Client: The target is XisI from Cyanophyceae: MAQLEKYRNSIKKVLTEYHKWVSGSANLDQESCLVFDEIHDQYFWLFMGWEGKKKIRNIQVHIRIKNDKIYIEEDWTEEGIANELLTEGVPKEDIVLAFHDPESRKFTEFAVV
The starting minibinder is: RRRKRRIISRRRLRRLRRRFEKLFDSPDYTDEEIADLAKEAYSMNRYIVADILIKLIKEEHPDIGDEELERIYKIILNL

Modelled complex:
């Protein structure tokens, strides 16, 4: 569906902007990574490297497309990925806050499923 | 006006979580106390903060009803 391709592009745009923002930092111990699987619709932004002596692989954002909707599985951004996607024109009915358990989703204006 | 992009401070979130734990240890918590602590999360992702706090409330108050949870959730989100 042409709408799903627009969603893929919106997801990639938002995550790429975060990646570019962080890449202006001189942090030698950690690397910002984007992983886009457009075949299975899995989209990650994560940090890999070290916090002191601890090796890290910290997912900052995990988004997937399921049943023609955008599922936000992990979100550590202050603005909120849902809000970034609304700004891109994604309707709230096609966004699921998947980090919420299903019962809590009914309290928001976003989709339950 | 585009806000500068930021990542939620895990240390700041842990401190906020501990203060909410302290608040819900008391049976006398008030809407104003919930709202005041939630204001400290104003610069953070309110949906993530609300998810964490609702899970903590369910843990501390397993008998809490959906009506009370919805009320608290809306206070945290400022709705």
């Amino acid at each position: 569906m042409a709408q799903l391709e627009k969603y893929r592009n919106s997801i990639k745009k938002v995550l790429t902007e975060y990646h570019k923002w962080v890449s202006g930092s001189a942090n030698l111990d950690q690397e910002s990574c984007l992983v886009f699987d457009e075949i299975h619709d899995q989209y990650f932004w994560l940090f890999m490297g070290w916090e002191g002596k601890k090796k890290i692989r910290n997912i900052q954002v995990h988004i997937r497309i399921k049943n023609d909707k955008i599922y936000i599985e992990e979100d550590w951004t202050e603005e909120g990925i849902a809000n970034e996607l609304l700004t891109e024109g994604v309707p709230k009915e096609d966004i699921v806050l998947a980090f919420h358990d299903p019962e809590s989703r009914k309290f928001t204006e976003f989709a339950v499923v | 006006r585009r806000r500068k992009r930021r990542i939620i401070s895990r240390r700041r979130l842990r401190r906020l979580r501990r203060r909410f734990e302290k608040l819900f240890d008391s049976p006398d918590y008030t809407d104003e106390e919930i709202a005041d602590l939630a204001k400290e999360a104003y610069s953070m992702n309110r949906y993530i903060v609300a998810d964490i706090l609702i899970k903590l409330i369910k843990e501390e108050h397993p008998d809490i009803g959906d009506e009370e949870l919805e009320r608290i959730y809306k206070i945290i989100l400022n709705l």

Consultant: Every structure and outcome here is computed, and none is measured.

Client: What do R5T, S43D and M44H do to the binder?

Consultant: They are predicted to weaken binding. Binder Arg5 lies against target Glu17, Tyr18 and Trp21, forming salt bridges with Glu17 and Glu84; the short threonine only grazes Trp21 and Glu78. Binder His44 reaches target Glu79 and Asn83, apparently without compensating. The start remains the running best.

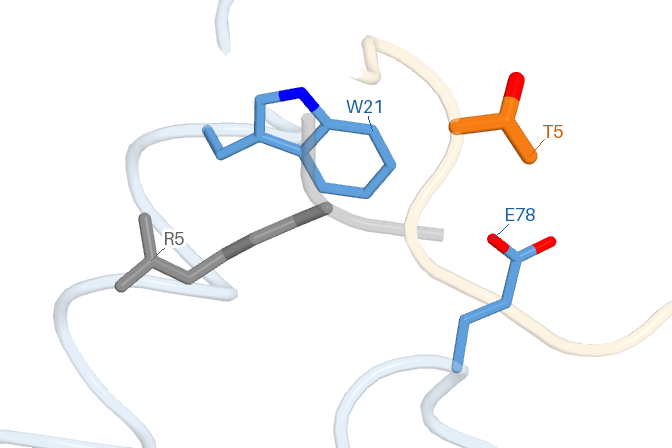
R5T near target Trp21 and Glu78, with the old binder overlaid on the new pose, the old side chain gray, the new orange and target residues blue. In every panel, a dashed line is a polar contact in that particular model; the text counts only contacts that most of the models share.

Client: How about R2P, R5Y and I7L?

Consultant: The modelled interface improves, making this the running best. Binder Tyr5 gives up arginine's salt bridges but still covers target Glu17, Tyr18 and Trp21. Binder Leu7 leaves target Trp21, keeps Trp45 and Trp76, and adds Phe47, Gln60 and Thr77. Leucine may fit this aromatic patch better, though its contribution isn't isolated.

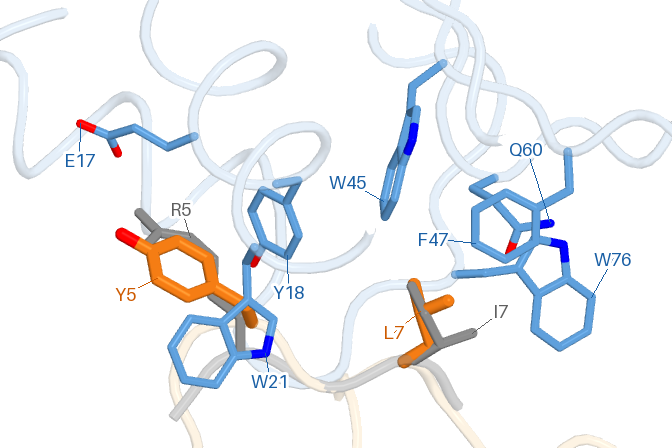
I7L and R5Y with target Tyr18, Trp21, Trp45, Phe47 and Trp76.

Client: And K4R, M44I and K55Y on that background?

Consultant: The mutant ranks lower and is dropped. Binder positions 4 and 55 lose faint contacts with target Glu84 and Phe99, while binder Leu7 shifts from target Gln60 toward Trp21. These small differences offer no clear explanation.

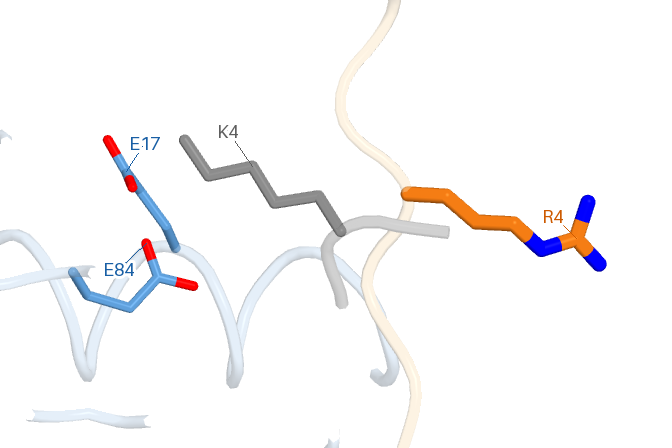
K4R beside target Glu17 and Glu84.

Client: What follows from R12K, E33Q and D51A?

Consultant: They are computed to be favorable and join the running best. Binder Ala51 keeps aspartate's contact with target Phe99 and His100, losing a hydrogen bond but removing a negative charge near target Asp101. Less repulsion is a plausible cause. Binder Lys12 and Gln33 stay clear of the target.

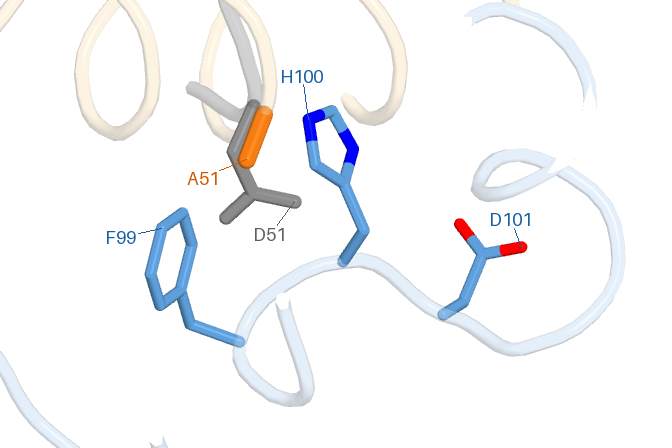
D51A with target Phe99, His100 and Asp101.

Client: What about L7T, R10T and A50N?

Consultant: This scores far below the running best. Of leucine's partners, binder Thr7 retains only target Trp45, and binder position 10 lets go of target Trp76. Threonine is probably too short and polar for these aromatic surfaces.

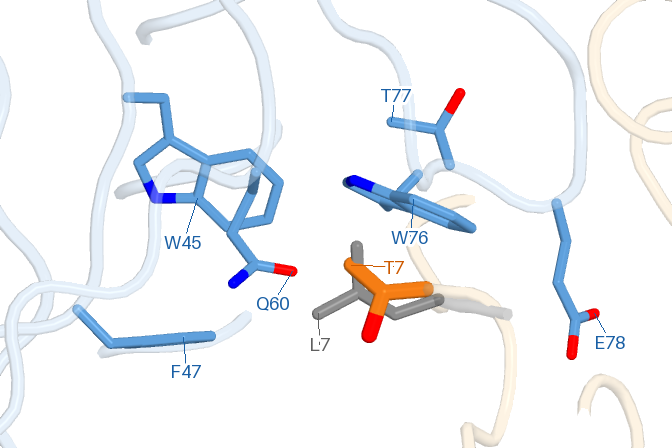
L7T among target Trp45, Phe47, Gln60 and Trp76.

Client: How do Y5Q, R6S and Y47L fare?

Consultant: The modelled interface deteriorates. Binder Gln5 loses target Glu17, and binder Ser6 trades a salt bridge with target Glu78 for a hydrogen bond. Binder Leu47 keeps target Leu97, Phe99 and Phe110 but lacks the hydroxyl to bond with Glu109. Any of these losses could matter.

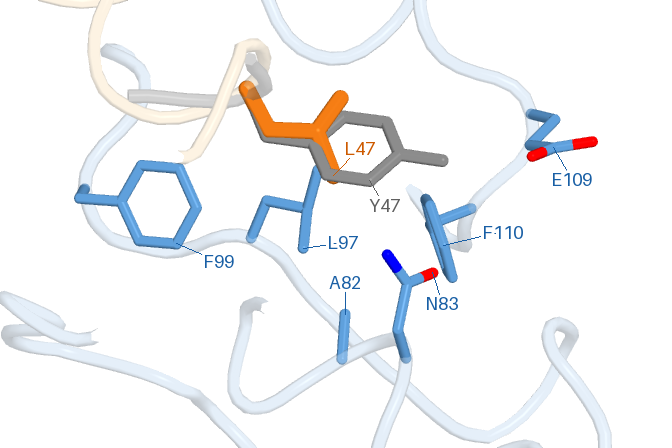
Y47L with target Leu97, Phe99, Glu109 and Phe110.

Client: And L7M, I8K and L13M?

Consultant: They are predicted to weaken binding greatly. Binder Met7 loses target Trp76 and Thr77, and binder Lys8 loses isoleucine's close fit and backbone hydrogen bond to Trp76. Although binder Met13 still meets that tryptophan, the loop seems to have loosened.

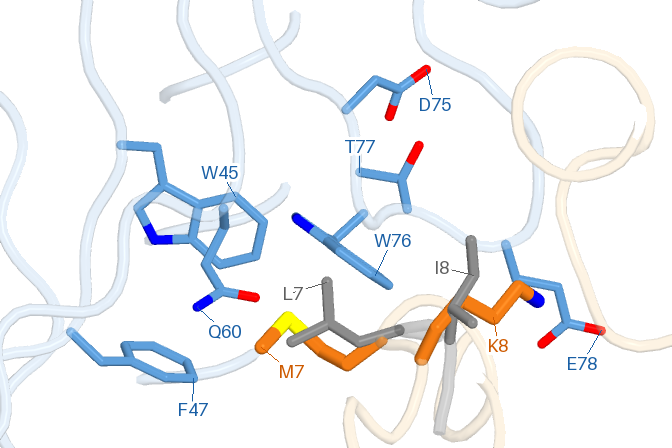
L7M and I8K near target Trp45, Phe47, Trp76 and Glu78.

Client: What happens with Y5F, L13F and E70S?

Consultant: The ranking is essentially unchanged, so the running best stands. Binder Phe5 covers the same target residues without the hydrogen bond to Glu17, suggesting the ring matters more than the hydroxyl. Binder Phe13 and Ser70 keep target Trp76 and Phe107, respectively.

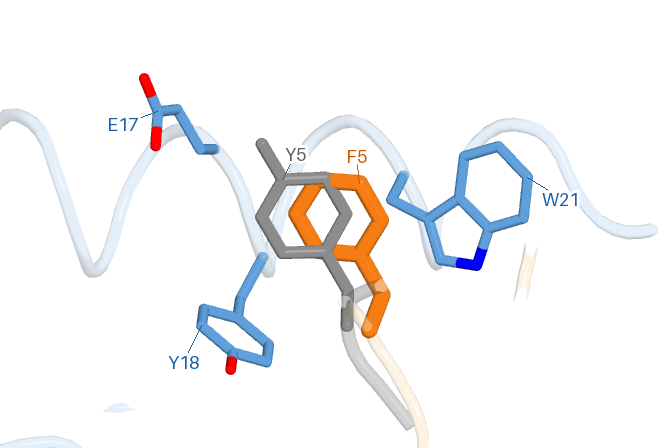
Y5F against target Glu17, Tyr18 and Trp21.

Client: How about K4W, S43H and N45T?

Consultant: The mutant ranks far lower, and its placement on the target is too uncertain to read new contacts. Binder Asn45 normally hydrogen-bonds to target Asp75 and pairs backbones with Glu78. Threonine might disrupt this, but the other changes could also be responsible.

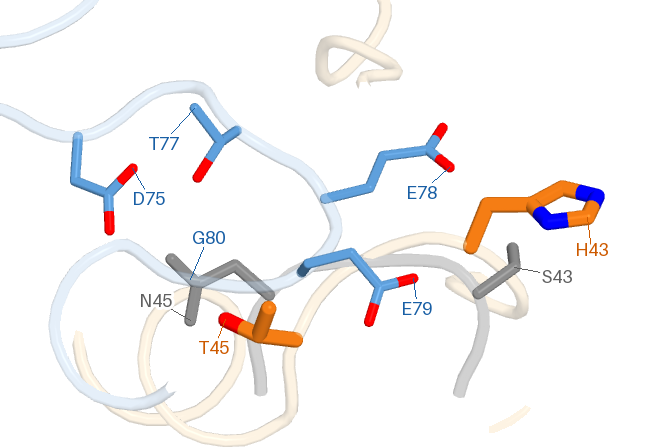
N45T and S43H near target Asp75, Thr77 and Glu78.

Client: What do L7A, A51V and Y73H do?

Consultant: They are computed to be highly unfavorable. Binder Ala7 no longer reaches target Trp45, Phe47 or Gln60, likely leaving the patch unfilled. Binder His73 keeps target Phe107 but loses His100 and Thr108, while binder Val51 preserves alanine's contacts.

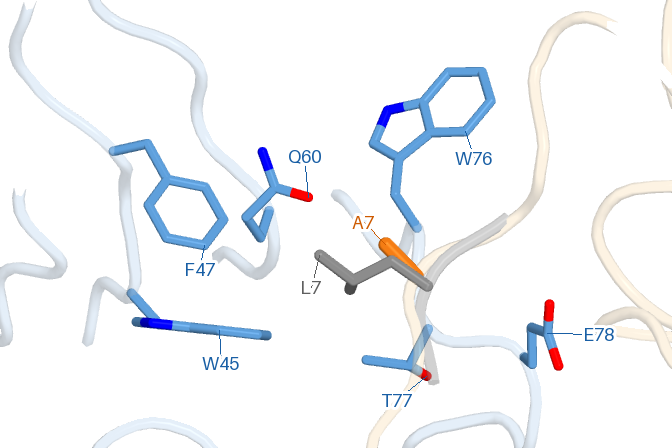
L7A with target Trp45, Phe47, Gln60 and Trp76.

Client: And R1L, D25L, S43G and A50S?

Consultant: This mutant scores above the running best and replaces it. Binder Leu1 rests on target Trp21, where arginine made no lasting contact, and binder Lys58 gains a hydrogen bond to target Ser104. Covering the tryptophan may help; the other changed residues have little or no contact.

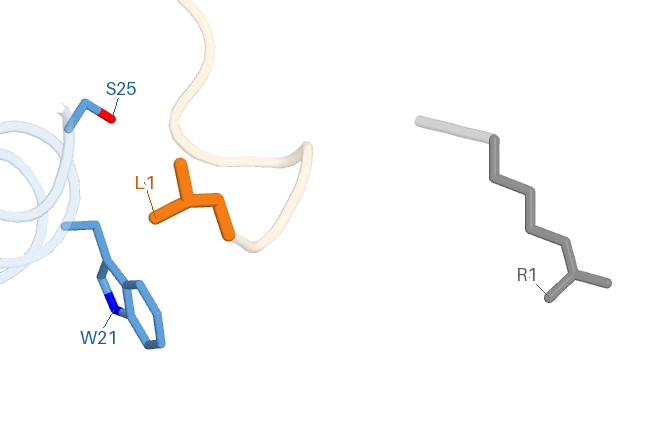
R1L near target Trp21 and Ser25, with the old binder overlaid on the new pose.

Client: What comes of Y5M, I8G and R10L?

Consultant: The modelled interface deteriorates sharply. Binder Met5 leaves target Glu17, Tyr18 and Trp21, and binder Gly8 loses target Trp76 through Glu78, backbone bond included. Binder Leu10 still meets Trp76, but losing a ring and adding flexible glycine probably unsettles the loop.

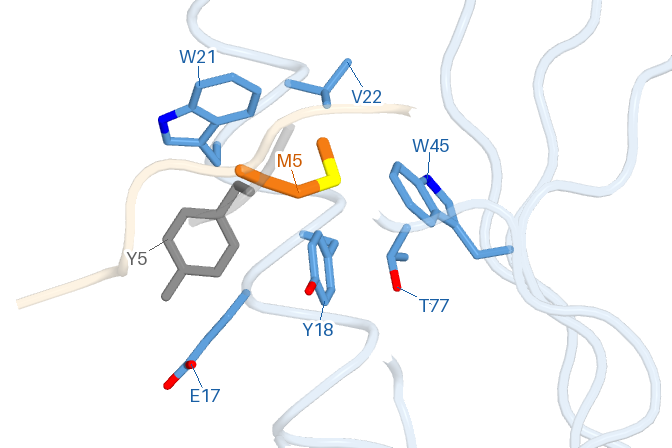
Y5M with target Glu17, Tyr18, Trp21 and Thr77.

Client: What about Y5L, R6H and I8V?

Consultant: They rank lower. The backbone bonds from binder positions 6 and 8 survive, but binder Leu5 loses target Glu17 and binder Val8 loses target Thr77. The smaller side chains seem to cover the surface less fully.

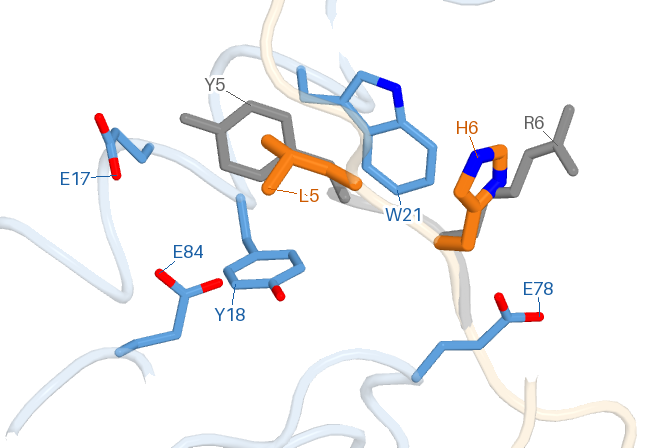
Y5L and R6H near target Glu17, Tyr18, Trp21 and Glu78.

Client: How do R19K, I48V and I54F compare?

Consultant: They are predicted to strengthen binding, giving a new running best. Binder Phe54 nestles against target His100, Ser104 and Phe107, whereas isoleucine only brushed Ser104. That aromatic contact is the likeliest contributor, since binder Val48 keeps target Asp75 and Phe99 and binder Lys19 lies outside the interface.

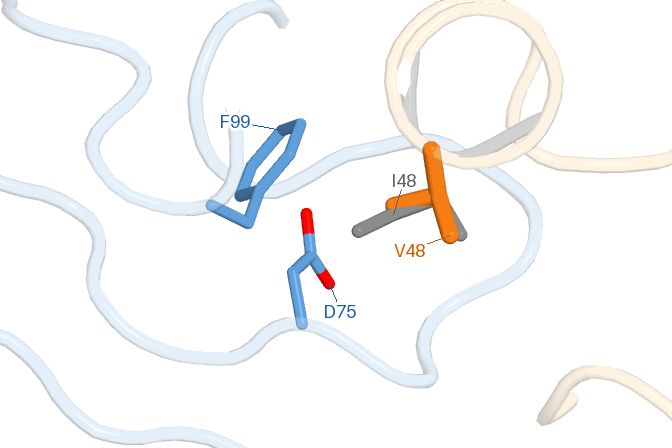
I48V with target Asp75 and Phe99.

Client: And Y5F, K58R and Y73R?

Consultant: The mutant scores far lower. Binder Arg58 switches its salt bridge from target Asp101 to Glu103, and binder Arg73 loses target Thr108 and Glu109. Binder Phe5 again loses its hydrogen bond to target Glu17, but it appeared tolerated earlier, so the arginines are more suspect.

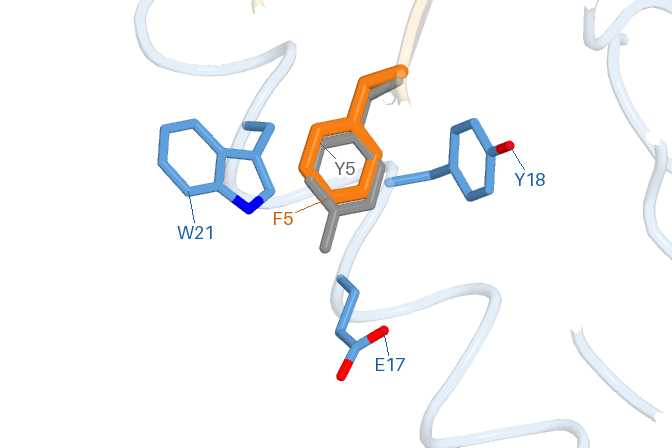
Y5F beside target Glu17, Tyr18 and Trp21.

Client: What do K4Y, A51H and D66F bring?

Consultant: They are computed to be strongly unfavorable. Binder positions 4 and 66 lose salt bridges to target Glu84 and Lys106, though their new rings touch Trp21 and Phe107. Binder His51 adds a hydrogen bond to the backbone of target Phe99, yet may crowd alanine's spot.

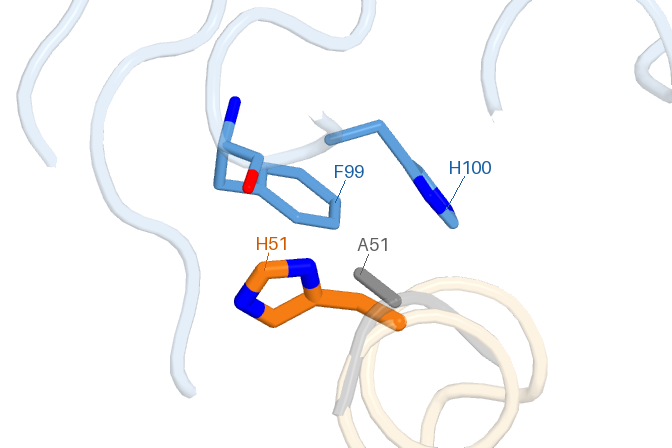
A51H with target Phe99 and His100.

Client: How about P2R, S50T and L69M?

Consultant: Binding is predicted to weaken. In the running best, binder Pro2 lies on target Trp21 and binder Ser50 hydrogen-bonds to target His100. Both interactions disappear, which may explain the decline, while binder Met69 keeps target Phe107.

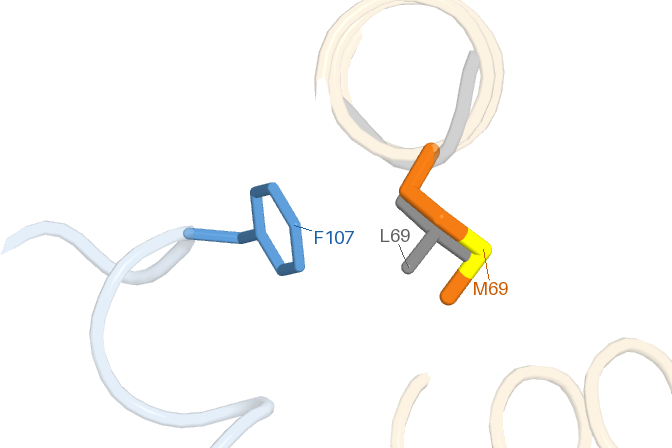
L69M against target Phe107.

Client: And V48L, A51R and F54I?

Consultant: The modelled interface deteriorates greatly. Binder Leu48 moves from target Asp75 and Phe99 to Trp76, and binder Ile54 gives up target His100 and Phe107. Binder Arg51 bonds to the backbone of target Phe99 but, like histidine, may be too bulky.

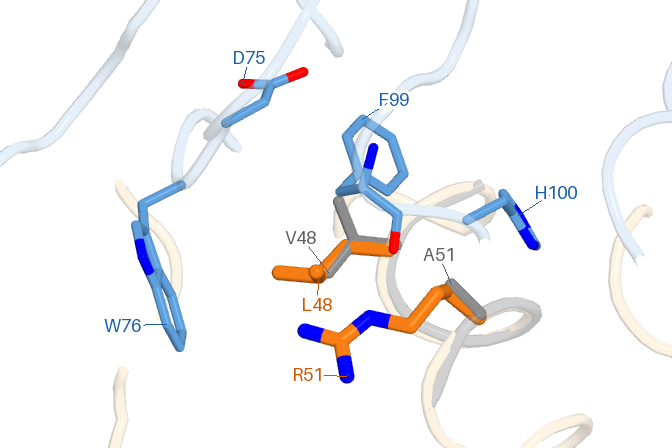
A51R and V48L with target Asp75, Trp76, Phe99 and His100.

Client: Which design ranks highest, and what does this target want?

Consultant: The mutant that added R19K, I48V and I54F leads, far above the start, with a confidently predicted interface. It also carries R1L, R2P, R5Y, I7L, R12K, D25L, E33Q, S43G, A50S and D51A.

Its sequence is: LPRKYRLISRRKLRRLRRKFEKLFLSPDYTDEQIADLAKEAYGMNRYVVSAILFKLIKEEHPDIGDEELERIYKIILNL

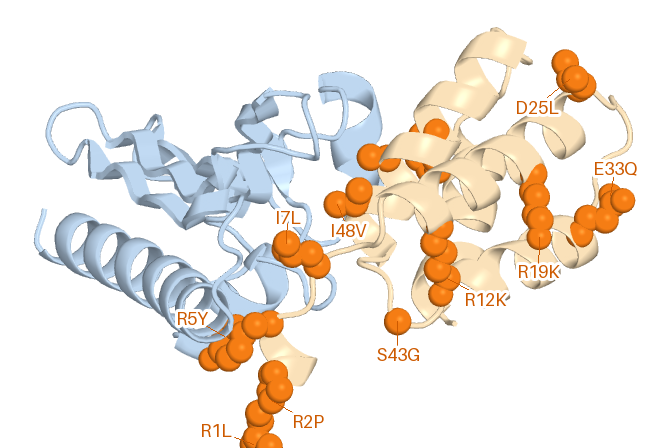
The final complex, with the target pale blue, the binder pale orange and side chains differing from the start as orange spheres.

Consultant: Because changes come in groups, individual preferences are inferred. In the binder's opening loop, the predictions favor an aromatic ring at position 5 against target Tyr18 and Trp21, Leu7 on target Trp45 and Phe47, and Ile8 along target Trp76 through Glu78. Backbone pairing from binder positions 6, 8 and 45 holds that target loop.

In the binder's helices, they favor Tyr47 and Val48 around target Phe99, small uncharged residues at 50 and 51 beside target His100, and Phe54 and Tyr73 against target Phe107. Binder Lys4, Lys58 and Asp66 complement target Glu84, Asp101 and Lys106.

They disfavor shrinking the side chains at binder positions 5, 7 and 8, putting negative charge or bulk at 51, and giving up the salt bridges at 4 and 66 for aromatic rings.